# Substitutions in a nanobody against a Photobacterium damselae protein

The nanobody covered a patch of helix and neighbouring loops on a substrate binding domain-containing protein from Photobacterium damselae. Nothing was measured at the bench: all structures and outcomes came from computational prediction.

Target sequence: MNWSHHPKFLAQYPEVKVEIELENRMVDINSENIDLGIRIGRPVDSGLHARMLLPNQTWLCASPTYLANSEPLNSPHDLENHNCLLLNNDRQKVYWYFNNGKQCLRVSVAGNITSKGGTPLVEAAIAHGGVVLMSNWMMVDLVKEGKLIRCLPNWHSSLHEGSSGEIYAVYSGSKFPRPALRAFIDFLVAEINNIDLSL

Starting nanobody: DVQLVESGGGLVQAGGSLGLSCAASGTIYRILYAGWYRQAPGKQREMVATSTITGEKDYADSAKGRFTISRDNAKNTVYLQMNSLKPEDTAVYYCNYLIRNADGSNDRYWGQGTQVTVSS

Predicted structure:
Amino acid sequence: MNWSHHPKFLAQYPEVKVEIELENRMVDINSENIDLGIRIGRPVDSGLHARMLLPNQTWLCASPTYLANSEPLNSPHDLENHNCLLLNNDRQKVYWYFNNGKQCLRVSVAGNITSKGGTPLVEAAIAHGGVVLMSNWMMVDLVKEGKLIRCLPNWHSSLHEGSSGEIYAVYSGSKFPRPALRAFIDFLVAEINNIDLSL
Amino acid sequence: DVQLVESGGGLVQAGGSLGLSCAASGTIYRILYAGWYRQAPGKQREMVATSTITGEKDYADSAKGRFTISRDNAKNTVYLQMNSLKPEDTAVYYCNYLIRNADGSNDRYWGQGTQVTVSS
Repeated sequence: MNWSHHPKFLAQYPEVKVEIELENRMVDINSENIDLGIRIGRPVDSGLHARMLLPNQTWLCASPTYLANSEPLNSPHDLENHNCLLLNNDRQKVYWYFNNGKQCLRVSVAGNITSKGGTPLVEAAIAHGGVVLMSNWMMVDLVKEGKLIRCLPNWHSSLHEGSSGEIYAVYSGSKFPRPALRAFIDFLVAEINNIDLSL
Repeated sequence: DVQLVESGGGLVQAGGSLGLSCAASGTIYRILYAGWYRQAPGKQREMVATSTITGEKDYADSAKGRFTISRDNAKNTVYLQMNSLKPEDTAVYYCNYLIRNADGSNDRYWGQGTQVTVSS
């Protein structure tokens, strides 16, 4: 999430205090005194309310320089000939998933760069290192600037079989959150709706 | 099918200037990237200057301040203006396009090359 929008909210609502906690674990918002959680994936907890902030799309991208100097990338199977920038881990095999309405494909991908986080992989792609598969909101501005090119745009691509990956705001308590929490959620929704994901 | 044709190469004295052009012919929907590369005898092909569809440009250190890349999207042509030429700029210069097709695929194309020779 782009935290540069935080000051705009506080200027509109000067009596609201915001404390931001970043965690690499599944946070239990009920037991940890958290007003609002931002999570990837549809929540299944019965005690939580959820509002979708960002629909899931992942894009396959590479720099123009990488593409201009590598083998063709015009089908998912072509990825076998490319340096693929991988999210974690210690697994021996990594697969990416593609669907064009006629076919569902699972492609074994490999590469020499692995990271636990997406940001280093996107930076490696900008530096002509290979092909990255990551959430489109991380890359849309880079594609608009021409630093990255969306590849295989007629295929729906994903990091996981069947995963949606939508981003949700989750909160506990009543169906009608407190006015400050509601104002913050409405602000996040408005700022995300201003993101132009069209190319 | 797409064909690239470089022109503008030749012999020039050190300190002189040359303008290269690379015209693409055929069915072209969008040029996502155009680049100039060069290869001197016994050396690897190296990037000289690149330009993306949105006008972002990059130059090799050896070209900065002396060379200028530009594009004319209406003519499907990319240009390289080379000023203050040095003997070490002697090479075959190639243009390289990355083209988006109507079906969303991308294809790369290389020109056949044009010789630039800079005499001392």

Numbering ran sequentially along each chain, without an antibody scheme. Each mutant was made from, and compared with, the best nanobody so far, called the template.

## 1. S105→T and N106→L

The S105→T, N106→L mutant was compared with the starting template, and its predicted binding was better. In CDR3, position 105 still lay against target N74, and 106 kept its backbone hydrogen bond to that residue. The leucine also reached target I149, a plausible hydrophobic gain, although neither substitution was isolated. Both were carried forward.

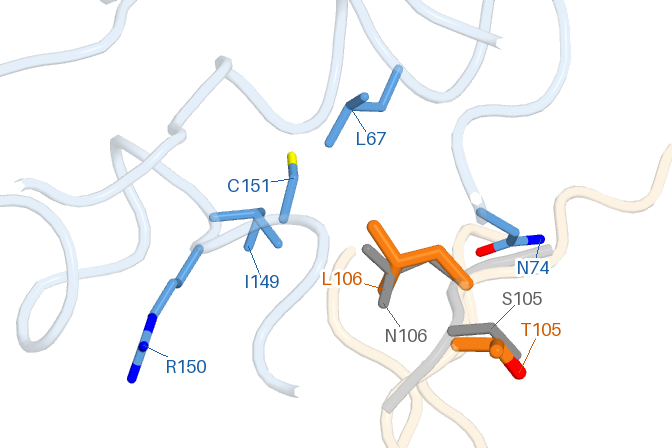
S105→T and N106→L near target N74 and I149, with old side chains gray, new ones orange and target residues blue. Dashes in these pictures mark polar contacts in a single prediction; the text counts only contacts that most of the models share.

## 2. T52→A

T52→A came out as probably looser than the template. This CDR2 threonine had grazed target G146, whereas alanine grazed P64 and T65. Binder L106 gained contact with target L67, but binder Y37 lost its hydrogen bond to target N69, and binder T54 left target E145. The smaller side chain may have let the nanobody shift.

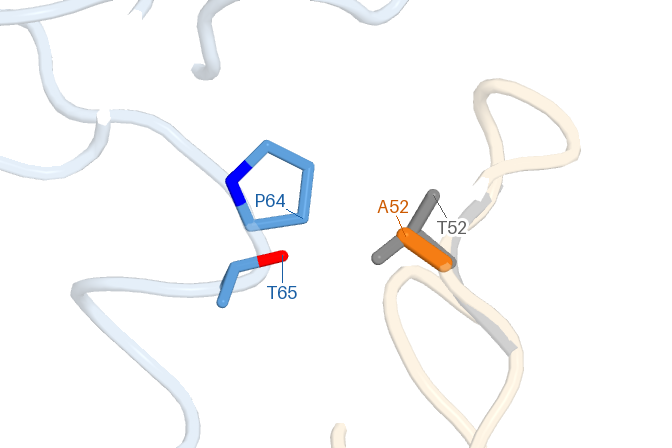
T52→A beside target P64 and T65, with the old binder laid onto the new pose.

## 3. L98→P

L98→P was examined, and predicted binding was greatly diminished. The CDR3 leucine had rested on target P64 and L67, and the mutant could not be placed reliably. Proline probably removed hydrophobic packing while distorting the backbone.

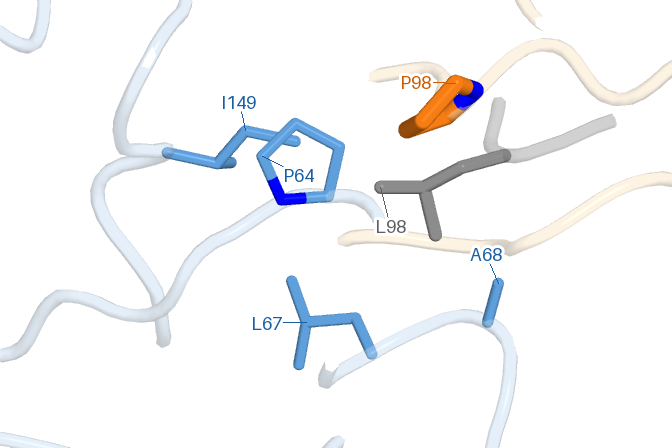
L98→P with target P64, L67, A68 and I149.

## 4. D103→Y

With D103→Y in the binder, predicted affinity fell sharply. The CDR3 aspartate had hydrogen-bonded to target N154 through its own backbone, and no dependable complex emerged with tyrosine. Since tyrosine has the same backbone groups, altered loop shape or excess bulk seemed likelier than a direct loss of that bond.

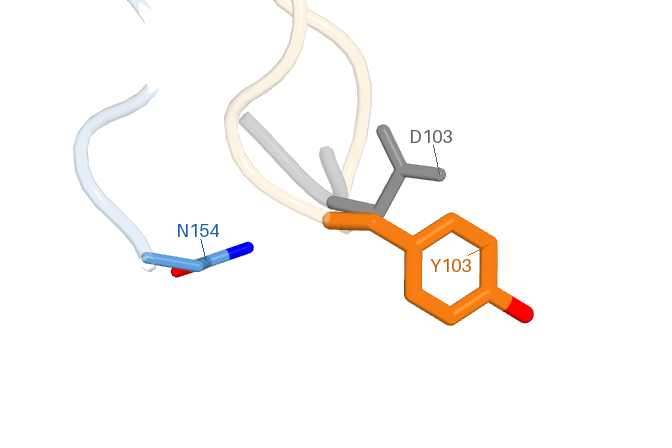
D103→Y beside target N154.

## 5. R108→D

The R108→D mutant was predicted to bind far worse than the template. The CDR3 arginine had lain against target A68 and bonded to the backbone of S70, while the mutant's placement was uncertain. A short, negative side chain was probably a poor partner for backbone carbonyl oxygens.

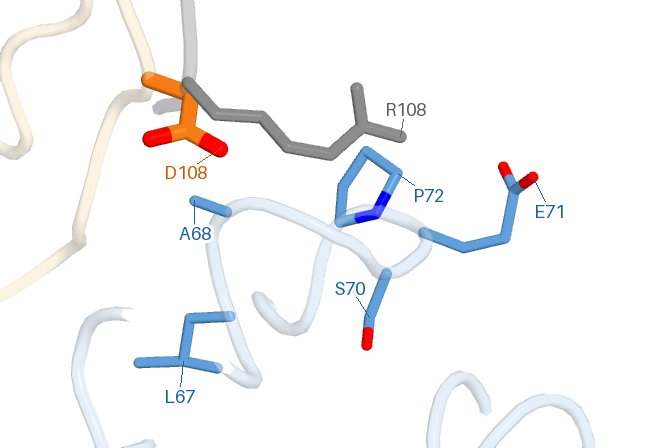
R108→D with target L67, A68 and S70.

## 6. R108→K

R108→K registered as probably tighter than the template. Lysine kept the contacts with target A68 and S70 and added hydrogen bonds to the backbone of L67 and A68. Its compact ammonium group apparently suited the carbonyls at this helix end better than arginine's broad tip. K108 entered the template.

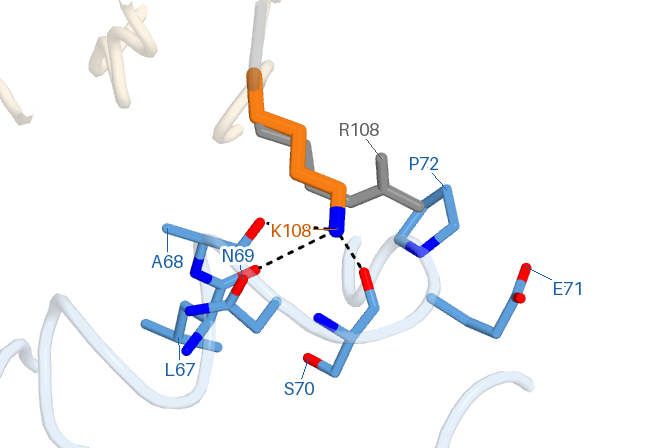
R108→K with target L67, A68, N69 and S70.

## 7. T52→A

T52→A was examined in the updated template, and it diminished predicted binding. Threonine now sat against target G146, which alanine only brushed. Binder Y33 lost target A68, and binder Y37 again lost its bond to target N69. Threonine seemed to help seat the surrounding residues.

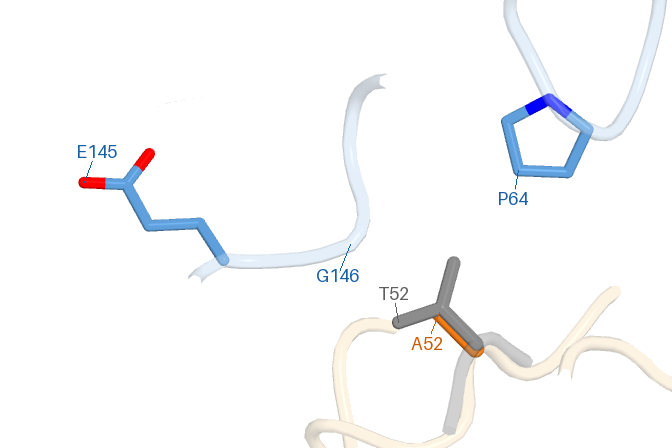
T52→A with target P64, E145 and G146.

## 8. Y33→L

When Y33→L was introduced, predicted affinity held. The CDR1 tyrosine had covered target P64, T65 and A68, whereas leucine touched only P64. Hydrophobic contact there was apparently enough, but with no gain, tyrosine stayed.

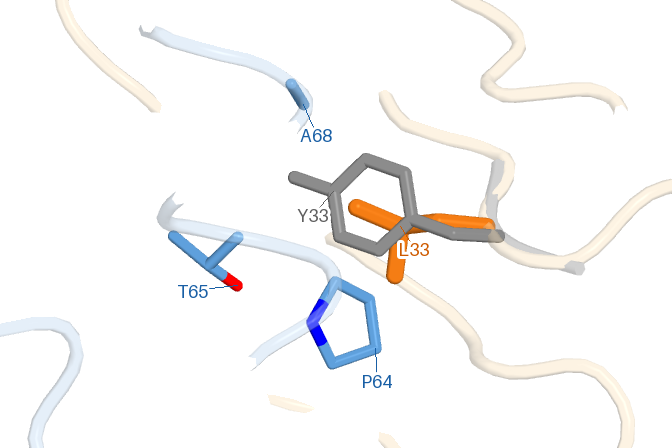
Y33→L against target P64, T65 and A68.

## 9. L106→I

Set against the template, the L106→I mutant had better predicted binding. The backbone bond to target N74 persisted, while binder K108 lost its bond to target L67. These contacts did not explain the gain, though a β-branched residue might have steadied CDR3. I106 was carried forward.

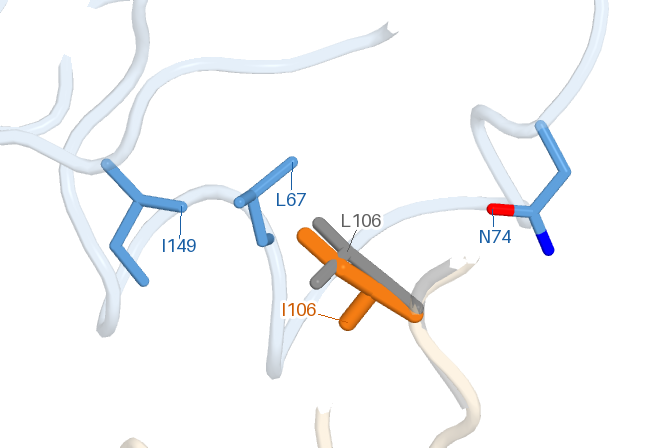
L106→I near target L67, N74 and I149.

## 10. D58→L

D58→L was probably indistinguishable from the template in binding. The CDR2 aspartate had only skimmed target H128, and leucine made no lasting contact. The position seemed peripheral, and aspartate was retained.

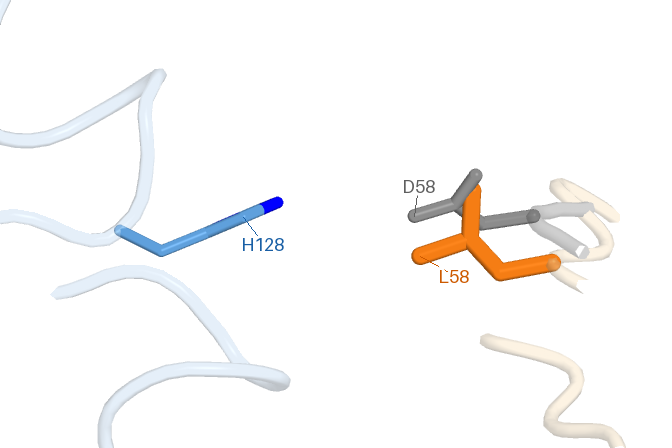
D58→L near target H128.

## 11. Y33→E and T54→H

Y33→E and T54→H together greatly diminished predicted binding. Glutamate kept only target P64 of the tyrosine's partners. In CDR2, histidine still touched target E145, but its hydrogen bond went to the backbone of K144 instead of E145. Binder E56 also came close to the like-charged target E145. Either substitution could have contributed.

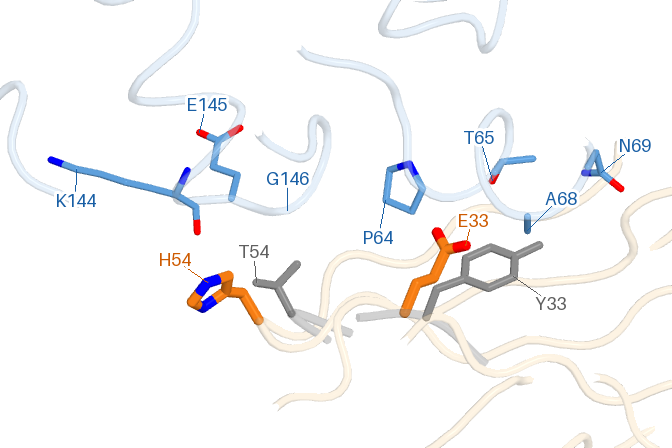
Y33→E and T54→H with target P64, T65, A68, K144 and E145.

## 12. R100→F and T105→V

With R100→F and T105→V in CDR3, predicted affinity dropped steeply. Phenylalanine traded arginine's hydrogen bond to the target R150 backbone for packing against I149, while valine stayed on target N74. Binder I53 and T54 settled against target G146, with T54 also reaching K147, and the bonds to target N69 and E145 disappeared. The cost could not be assigned to one substitution.

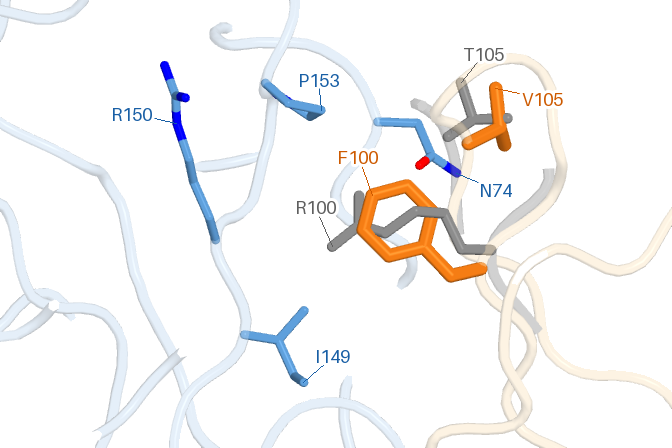
R100→F and T105→V with target N74, I149 and R150.

## 13. T54→K and R100→M

The T54→K, R100→M mutant was predicted to bind about as well as the template. Lysine lay against target E145 without threonine's backbone-directed hydrogen bond, and methionine only brushed target I149 and R150. Neither original bond appeared indispensable, although opposing effects could have cancelled. The pair was not kept.

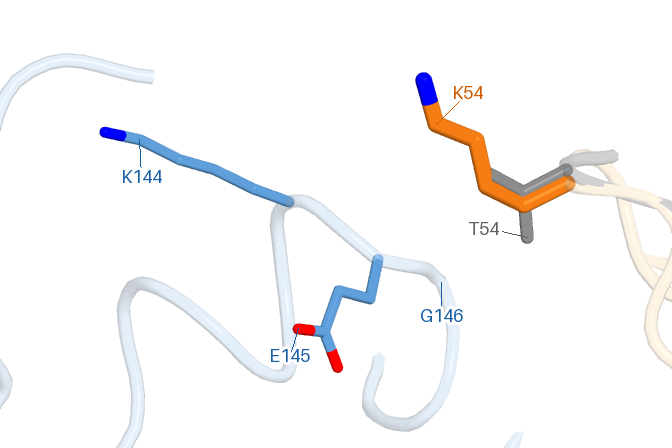
T54→K beside target K144, E145 and G146.

## 14. I106→Y

I106→Y came out as probably much looser than the template. Tyrosine kept the backbone bond to target N74, touched L67 and bonded to the backbone of L73. Meanwhile, binder T54 lost its bond to target E145 and met G146. Despite the added contacts, the large ring may have strained the overall fit.

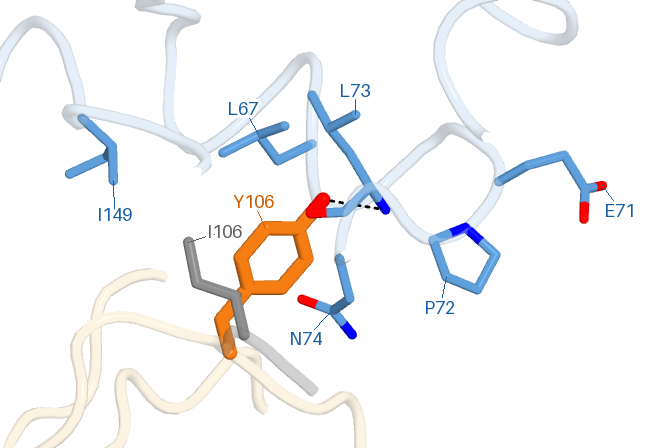
I106→Y with target L67, L73, N74 and I149.

## 15. Y33→E

Examined alone, Y33→E greatly diminished predicted binding. Glutamate touched target P64 and hydrogen-bonded to T65, but no longer reached A68. Because leucine had been tolerated with less contact, the likely cost was placing a charge against a largely nonpolar surface. This substitution could by itself have accounted for mutant 11.

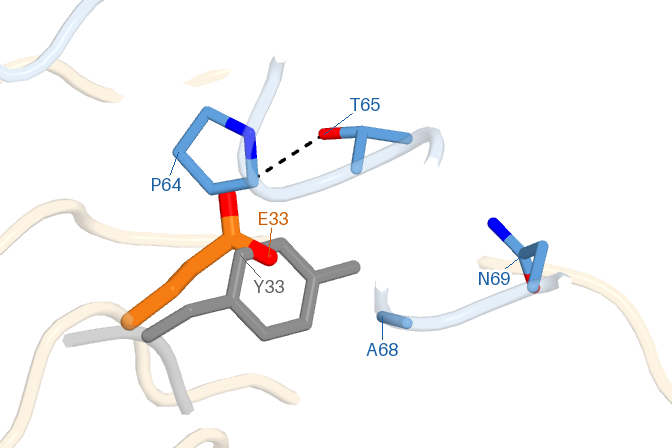
Y33→E against target P64, T65 and A68.

## 16. G104→R

When G104→R went into CDR3, predicted affinity stayed level. Glycine had scarcely met target P153 and N154, whereas arginine lay against both and hydrogen-bonded to N154. It also approached target R150, and repulsion may have offset the gains. Glycine stayed.

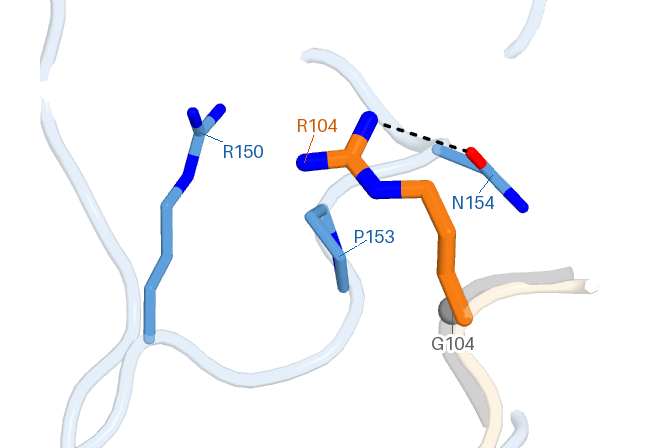
G104→R with target R150, P153 and N154.

## 17. R100→F and K108→T

The R100→F, K108→T mutant had far worse predicted binding than the template. The original side chains had bonded to the target backbone, arginine at R150 and lysine at A68 and S70, and the mutant found no convincing binding position. Threonine probably lacked lysine's reach, but R100→F had also featured in mutant 12, so the cause stayed unresolved.

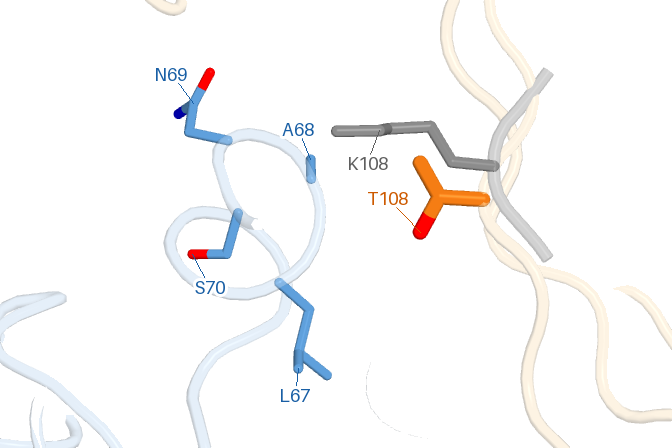
K108→T with target L67, A68, N69 and S70.

## 18. T54→S

T54→S registered as probably tighter than the template. Serine gave up threonine's contacts with target E145 and lay against G146 and K147. Binder I53 met target G146 and binder E56 hydrogen-bonded to target H128, while binder Y37 lost its bond to target N69. Removing a methyl group may have let CDR2 settle more comfortably, though similar shifts had accompanied predicted losses. S54 was kept.

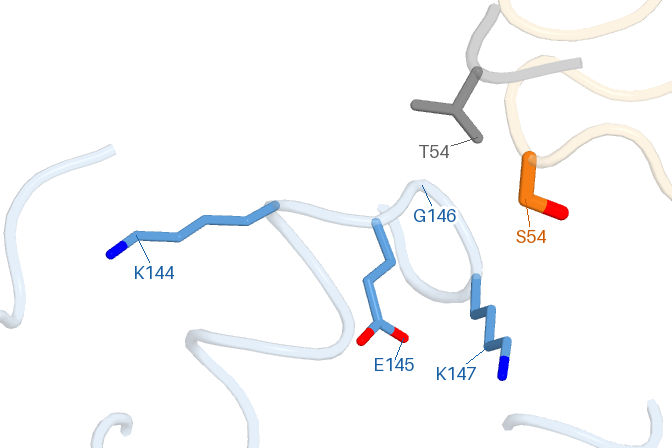
T54→S with target E145, G146 and K147.

## What the predictions favored

The best design was mutant 18, carrying T54→S, S105→T, N106→I and R108→K. Its interface was confidently modelled, and its predicted binding was far better than the starting nanobody's.

Final nanobody: DVQLVESGGGLVQAGGSLGLSCAASGTIYRILYAGWYRQAPGKQREMVATSTISGEKDYADSAKGRFTISRDNAKNTVYLQMNSLKPEDTAVYYCNYLIRNADGTIDKYWGQGTQVTVSS

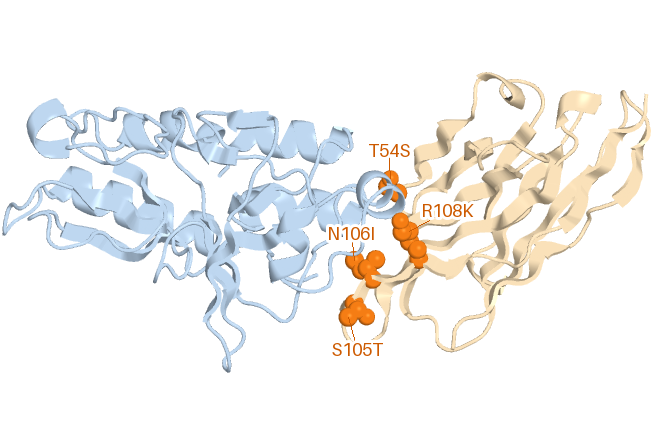
The final complex, with the target pale blue, the binder pale orange and side chains differing from the start as orange spheres.

Against the target helix spanning P64 to A68, the predictions favored leucine at binder 98 and tyrosine or leucine at 33. At 108 they favored a long, positive side chain, lysine above arginine, bonding to the target backbone at A68 and S70. Binder T105, I106 and D107 held target N74, with isoleucine preferred to leucine at 106. Binder L32 covered target I149, while binder R100 and D103 bonded to target R150 and N154. Beside target G146 and K147, small hydroxyl-bearing residues suited CDR2, with threonine at 52 and serine at 54.

The predictions argued against acidic residues at binder 33 or 108, proline at 98, alanine at 52 and tyrosine at 103 or 106. Phenylalanine at 100 was suspect but never isolated. Additional contacts alone did not ensure better predicted binding, and the bonds to target N69 and E145 could be spared.